# Shaping a nanobody against CheD

An aspartate sits on a strand of CheD, the chemoreceptor glutamine deamidase of Bacillaceae, offering a charged, hydrogen-bonding side chain beside a patch of helical leucines. What should a nanobody place against such a surface? We follow one of 122 residues, making each mutant from the running best. Every structure and every verdict on binding here comes from computation, and none from experiment.

The target: MKTLIVGISDLAVGKDETVLQTNGLGSCIGIILYDKTTKIGGLLHILLPQCTKENEENKAKYADTGIPLLLDTMNLLGANKSRLKAAIYGGADMFQNLSRSSLLSIGSRNIAITKKILNENNIPIINSNVGGHKGRTIIFDCNTGKVNIKTLGESVTNFTF

The starting nanobody: QVQLQESGGGLVQAGGSLRLSCAKSGRLDFIKTMGWFRQAPGKEREFVAAINLSSGITNYADSVKGRFTILRDKGMNTAYLQMNSLEPEDTAVYYCAASPSRSIGPEGFVFWGQGTQVTVSS

The predicted pose of the binder on its target:
């Protein structure tokens, strides 16, 4: 068993006895895509909702460029798009002192765009733990399909694909 | 499809040098990191070196530091492993590997070549 740590604005794909982990999800979104049949999983840690730069080299930084990138990578490894299910986590509002609206927060925008893009690709979101004001860590086991969600100051919860 | 093809392996005497090449085929703009691994008979595959294709930042196994250099071309289609001061213990099948992750650690490589034999005679 090996654990792949996915940093901010990065992604990893694994299969079988691979664990994918990402730490420190504040306003960022952790996106898991999983093909249960092949046990191919992907974890994407986006920072921002939409790419506005022509020259952006890091497509994993944004939901609108990063989700297609993860899909393409998983397809090249043998995952089937029609079998993919999603789970999403994060999108907290870490700066809510005198905030004008949750719709204007980076976390809220990340949540909305992530859901939109997954829906446009016909990928059902079968678990989500988004919003709030606390950071999260996600640990995903490709072999079992089990996600452990560690929210700061709370008991660990889990979900299995 | 992603295919990695190694070349440059062969027989060399101890103290000698070899340069391995790894060509990736297709349009692979999502590949962020390339690396080299090796496997000697009866041993587990081990990490040798990795390079982030954009930044040029490298990582090396301790056993090869100062002797091996991982390089990339400007077109980002080819990675190289320059191996100097070769020792019989460097004898192995060498594998090129690629990753969509920006990490240069030994985990996360998902695309693999078929390998090329390097044999270092005493």
């Amino acid at each position: 068993m090996k654990t792949l740590i996915v940093g901010i604005s990065d992604l990893a794909v694994g299969k079988d006895e691979t664990v994918l982990q990402t730490n420190g999800l504040g306003s960022c979104i952790g996106i898991i895509l999983y093909d249960k049949t092949t046990k191919i999983g992907g974890l994407l840690h986006i920072l921002l909702p939409q790419c506005t730069k022509e020259n952006e080299e890091n497509k994993a930084k944004y939901a609108d460029t990063g989700i297609p990138l993860l899909l393409d990578t998983m397809n090249l490894l043998g995952a089937n798009k029609s079998r993919l299910k999603a789970a999403i986590y994060g999108g907290a509002d870490m700066f809510q002192n005198l905030s004008r609206s949750s719709l204007l927060s980076i976390g809220s925008r990340n949540i909305a765009i992530t859901k939109k893009i997954l829906n446009e690709n016909n990928i059902p979101i079968i678990n989500s733990n988004v919003g709030g004001h606390k950071g999260r860590t996600i640990i995903f086991d490709c072999n079992t399909g089990k996600v452990n969600i560690k929210t700061l100051g709370e008991s660990v919860t889990n979900f299995t694909f | 499809q992603v295919q990695l093809q190694e070349s440059g392996g062969g027989l060399v005497q101890a103290g000698g040098s070899l340069r391995l090449s790894c060509a990736k085929s297709g349009r692979l703009d999502f590949i962020k990191t390339m690396g080299w691994f090796r496997q000697a008979p009866g041993k587990e595959r081990e990490f040798v070196a990795a390079i982030n294709l954009s930044s040029g930042i490298t990582n090396y196994a301790d056993s090869v530091k100062g002797r091996f250099t991982i390089l990339r071309d400007k077109g980002m289609n080819t990675a190289y492993l320059q191996m100097n001061s070769l020792e019989p213990e460097d004898t192995a099948v060498y594998y090129c590997a690629a990753s969509p992750s920006r990490s240069i650690g030994p985990e996360g490589f998902v695309f693999w070549g078929q390998g090329t034999q390097v044999t270092v005679s005493s």

Numbering runs sequentially along each chain, with no antibody scheme. At the start, the binder's CDR1 loop meets target loop residues E57 and K59 and helical L69 and L76. Its CDR3 loop spans the target's I8 to L11 stretch and helical T73, L76 and L77.

## S101Y/E107L

In CDR3, S101 hydrogen-bonds to target D10, while E107 grazes target T3 and L4. Does predicted binding go down after S101Y/E107L?

Yes, it falls steeply, and we keep the starting design. The mutant has no reliable pose from which to read contacts. Tyrosine retains a hydroxyl, but its ring may be too bulky for the serine's place; the leucine could also contribute.

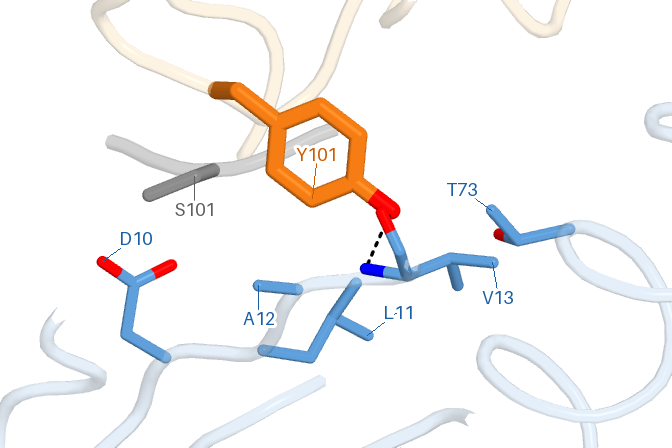
S101Y near target D10, L11 and T73, with the old side chain gray, the new one orange and target residues blue. Only one of the repeated predictions is pictured each time, with dashes for its possible hydrogen bonds; a bond that most other predictions lack is treated as absent in the text.

## D29E/F111P

In CDR1, D29 forms a salt bridge with target K59; in CDR3, F111 rests against target L76 and L77. Would D29E/F111P make the binder better?

Probably not; it looks far worse, and its placement is uncertain. Glutamate keeps the charge but lengthens the reach, while proline removes an aromatic ring and constrains the backbone. Either could disturb the fit.

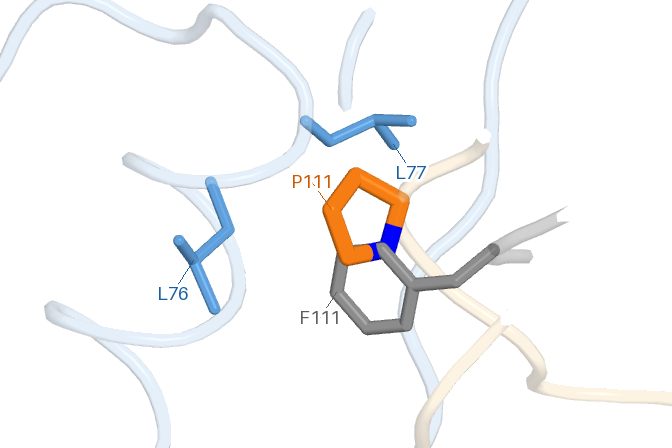
F111P beside target L76 and L77.

## D29Q/K32R/S103D

Binder D29 pairs with target K59, K32 in CDR1 hydrogen-bonds to the target's E57 backbone, and S103 in CDR3 brushes target D10. Does D29Q/K32R/S103D strengthen or weaken the complex?

It weakens it in the prediction, leaving no dependable pose. A new carboxylate near target D10 may be repelled, though we cannot separate that from the CDR1 changes.

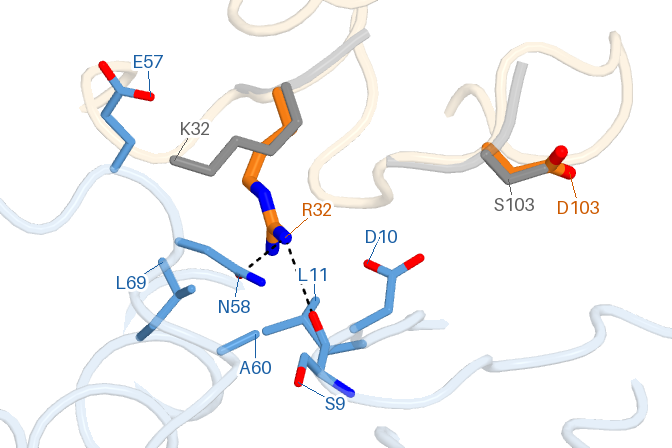
K32R and S103D with target D10, E57 and N58.

## S101Q/R102G/G108Y

Next to S101 and its bond to target D10, binder R102 lies against that aspartate, bonds to it through its own backbone, and hydrogen-bonds to the target backbone at I8 and S9. G108, also in CDR3, skims target L4. After S101Q/R102G/G108Y, does predicted binding drop?

Yes, sharply. No trustworthy pose emerges, but glycine plausibly loosens the loop just where the longer glutamine must find room.

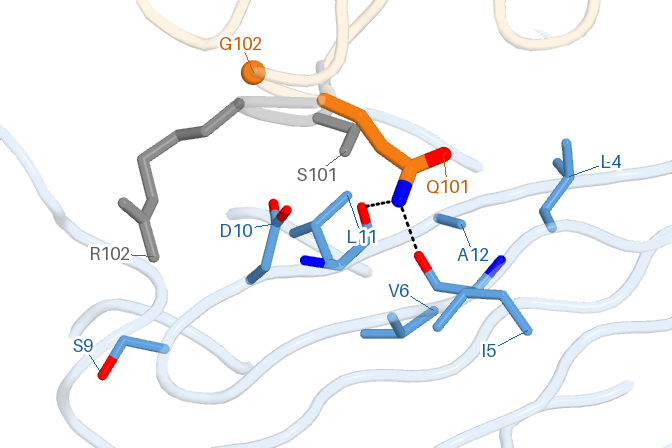
S101Q and R102G near target S9, D10 and L11.

## S101K/S103K

Both binder serines lie near target D10, S101 bonding to it and S103 hardly touching. Would S101K/S103K improve the binder?

Probably not; it looks much worse and cannot be placed with confidence. Lysines near an aspartate sound attractive, yet opposite charge may be little use if long side chains spoil a short hydrogen bond. The starting design remains the running best.

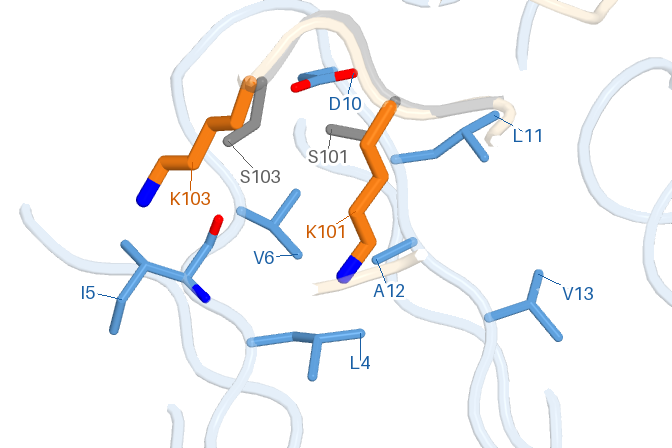
S101K and S103K, laid onto the earlier design's pose, near target L4, D10 and L11.

## K32Q/P106G

Binder K32 bonds to the target's E57 backbone, while P106 in CDR3 has no lasting contact. Does K32Q/P106G strengthen or weaken the modelled complex?

It strengthens it, and this mutant becomes the running best. Q32 keeps the same hydrogen bond and G106 still has no steady partner, so these contacts do not explain the gain. A neutral amide may suit a target loop carrying K59, or glycine may let CDR3 relax.

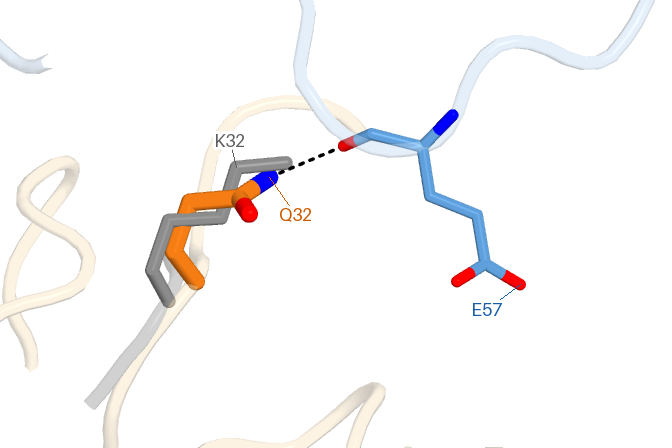
K32Q beside target E57.

## V110I/F111S

At the end of CDR3, V110 touches target L77, and F111 covers target L76 and L77. Does predicted binding go down with V110I/F111S?

No, it stays about level, and neither mutation is kept. I110 reaches target V13 as well as L77, while S111 loses the ring's contacts and binder F30 leaves target L69. The larger isoleucine may offset those losses, or the ring at 111 may matter less than it appears.

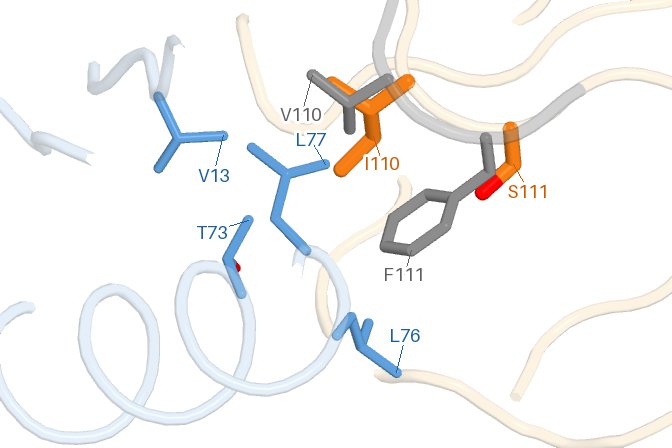
V110I and F111S with target V13, L76 and L77.

## S103G/F111G

Binder S103 only brushes target D10, and F111 lies on target L76 and L77. Would S103G/F111G make a better binder?

Probably not; it looks worse. G103 stays marginal and G111 makes no steady contact. Binder S54 gains packing against target E57, but S101 loses its bond to target D10. Since the previous mutant tolerates losing the ring, added flexibility and that broken bond are likelier explanations.

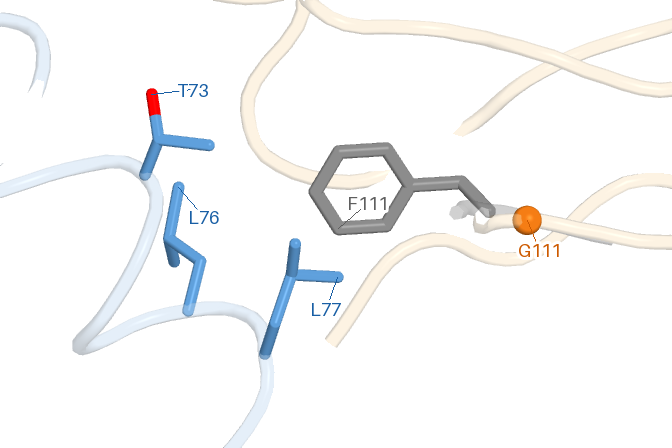
F111G near target T73, L76 and L77.

## R27N/S101I

In the running best, R27 of CDR1 forms a salt bridge with target D72, and S101 bonds to both target D10 and the L11 backbone. Does R27N/S101I strengthen or weaken the complex?

It greatly weakens the predicted complex, and no pose is convincing. Asparagine lacks arginine's charge and isoleucine lacks serine's hydroxyl, so two polar anchors may be lost together.

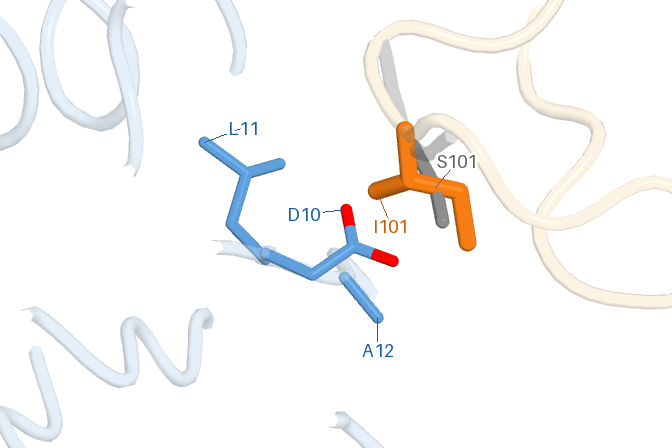
S101I, laid onto the earlier design's pose, beside target D10, L11 and A12.

## S54T/E107S

S54 in CDR2 lightly touches target E57, and binder E107 grazes target K2 and L4. Is binding expected to fall after S54T/E107S?

No, it holds roughly steady, and the running best stands. T54, with its extra methyl group, packs against target E57, while S107 just reaches target L4. These peripheral positions seem tolerant of small polar residues.

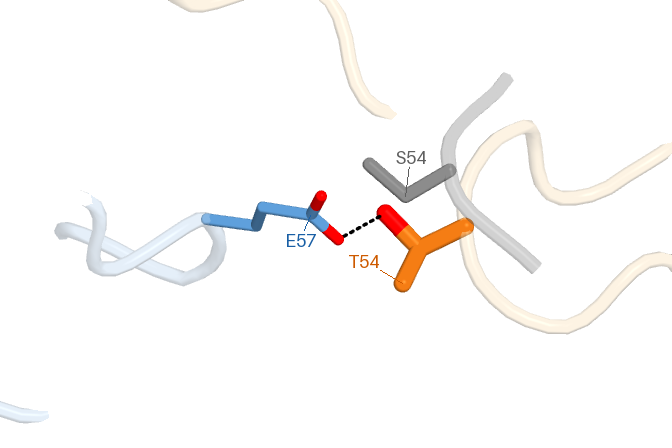
S54T beside target E57.

## Q32K/I57S

Binder Q32 bonds to the backbone of target E57; the binder's own I57, in CDR2, has no steady contact. Would Q32K/I57S improve matters?

Probably not; the prediction is worse. K32 keeps the bond and S57 remains unengaged, but binder S101 loses its bond to the target's L11 backbone. This fits a preference for glutamine at 32, although both comparisons with lysine include a second mutation.

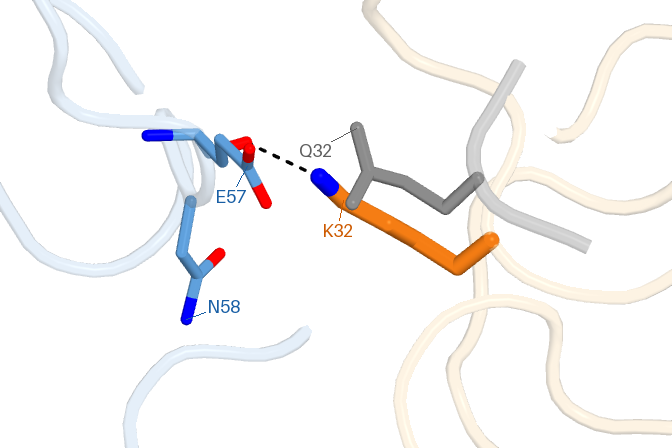
Q32K near target E57 and N58.

## R27Y/F30K/P100K

Binder R27 pairs with target D72, F30 in CDR1 lies against target L69 and L76, and P100 in CDR3 nestles against target L11 and T73. Does R27Y/F30K/P100K strengthen or weaken the complex?

It weakens it severely in the model, with no credible pose. A likely reason is the cost of pressing two charged lysines onto largely nonpolar surface while also giving up a salt bridge.

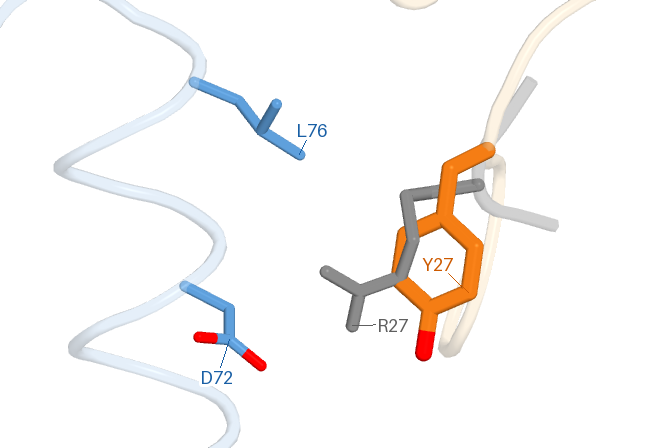
R27Y, laid onto the earlier design's pose, near target D72 and L76.

## F30L/R102I/V110I

Binder F30 contacts target L69 and L76, and V110 contacts target L77. R102 hydrogen-bonds to target I8, S9 and D10 and leans on D10 and N58. After F30L/R102I/V110I, does predicted binding go down?

No, it goes up instead, and all three mutations carry forward. L30 adds target D72 to its leucine contacts, and I110 stays on target L77. I102 keeps only the backbone bond and packing with target D10, so arginine's further bonds appear dispensable.

Elsewhere, the backbone of binder D29 gains a bond to target K59, while S101 releases the target's L11 backbone and F111 leaves target L77. Leucine may seat CDR1 more snugly, but no single mutation can take the credit.

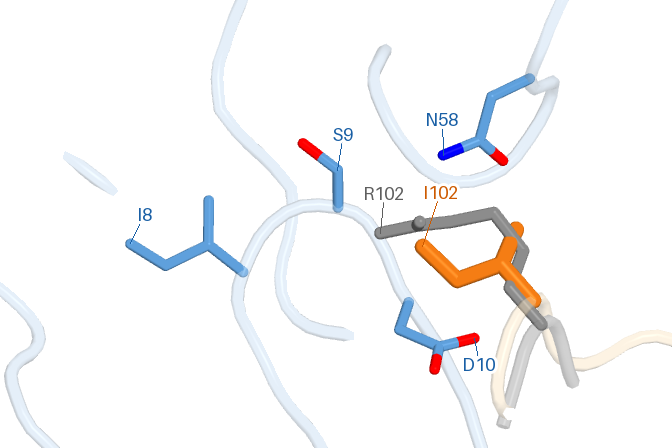
R102I with target I8, S9, D10 and N58.

## D29L/S103K

Binder D29 now holds target K59 by both a salt bridge and a backbone hydrogen bond, and S103 still skims target D10. Would D29L/S103K make the binder better?

Probably not; it looks worse. L29 only grazes target K59 and L69. K103 bonds to the target's I5 backbone, Q32 gains a bond to its K59 backbone, and I102 reaches its N58. These additions may fail to repay the loss at 29, or the lysine may carry its own cost.

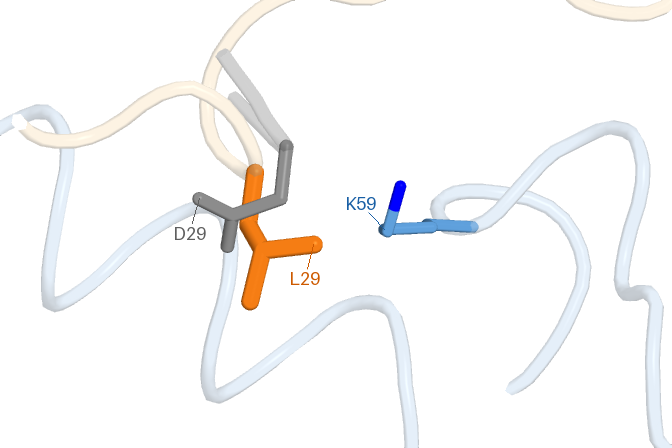
D29L beside target K59.

## D29L/L30F

Beside D29 and its hold on target K59, binder L30 fits against target L69, D72 and L76. Does D29L/L30F strengthen or weaken the complex?

It weakens the computed complex, so the running best stays. L29 has no stable contact, F30 retains only target L69, and binder R27 loses its salt bridge with target D72. Together these losses suggest that CDR1 sits less well along the helix.

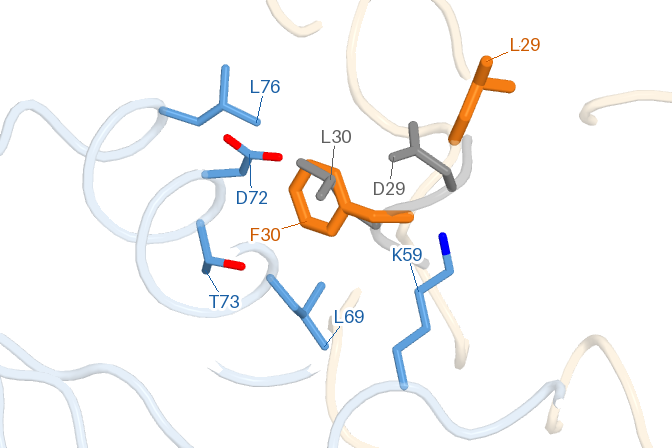
L30F and D29L with target K59, L69, D72 and L76.

## D29N/I110V

Once more we start with binder D29 doubly linked to target K59, and with I110 against target L77. Does predicted binding fall after D29N/I110V?

No, it rises, and both mutations are kept. N29 gives up the salt bridge but preserves the backbone bond, and V110 still meets target L77. Binder Q32 and S54 gain bonds to the target backbone at K59 and E57 respectively, and P100 gains contact with target L69.

The charge at 29 therefore seems unnecessary. Asparagine, close to aspartate in shape, may support a loop conformation that leucine does not, though the valine may share the credit.

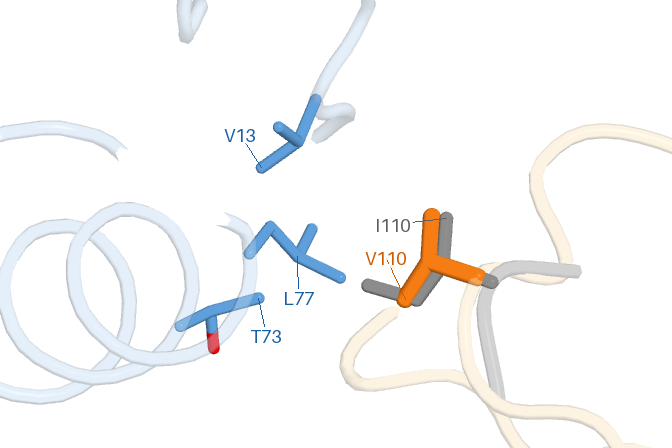
I110V near target V13, T73 and L77.

## What CheD asks of a binder

That last mutant is the best overall, with predicted binding far better than at the start. It carries D29N/F30L/K32Q/R102I/P106G, position 110 having returned to valine.

Its sequence: QVQLQESGGGLVQAGGSLRLSCAKSGRLNLIQTMGWFRQAPGKEREFVAAINLSSGITNYADSVKGRFTILRDKGMNTAYLQMNSLEPEDTAVYYCAASPSISIGGEGFVFWGQGTQVTVSS

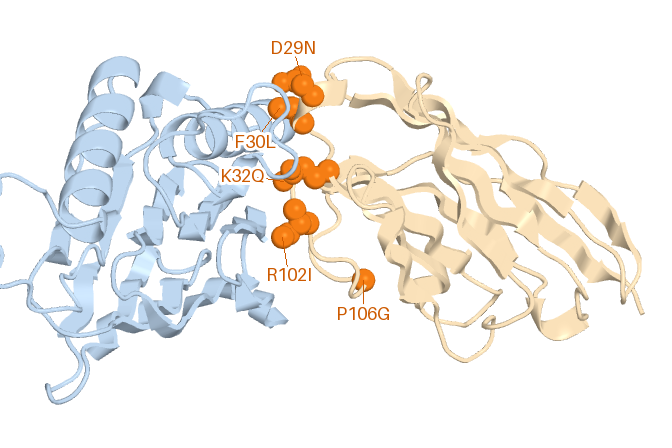
The whole final complex, with the target pale blue, the binder pale orange and side chains that differ from the start as orange spheres.

In this confidently modelled interface, CDR3 holds target D10 through S101 and the backbone of I102. The predictions favor a small hydroxyl at 101: every mutant replacing it fares far worse, though always with other mutations alongside. Position 102 needs no positive charge.

Against the target's helical leucines, they favor nonpolar side chains at binder L30, P100 and V110, with R27 pairing with target D72. Binder F111 adds packing, although serine is tolerated there alongside I110. Along the target's E57 to K59 loop, they favor neutral polar residues, with binder N29, Q32 and S54 supplying hydrogen bonds, including one from Q32 to target N58.

The same predictions caution against bulk at binder position 101, leucine at 29, lysines facing the nonpolar patch, and proline or glycine at 111. Each caution comes from combined mutations, so treat it as an inference to test.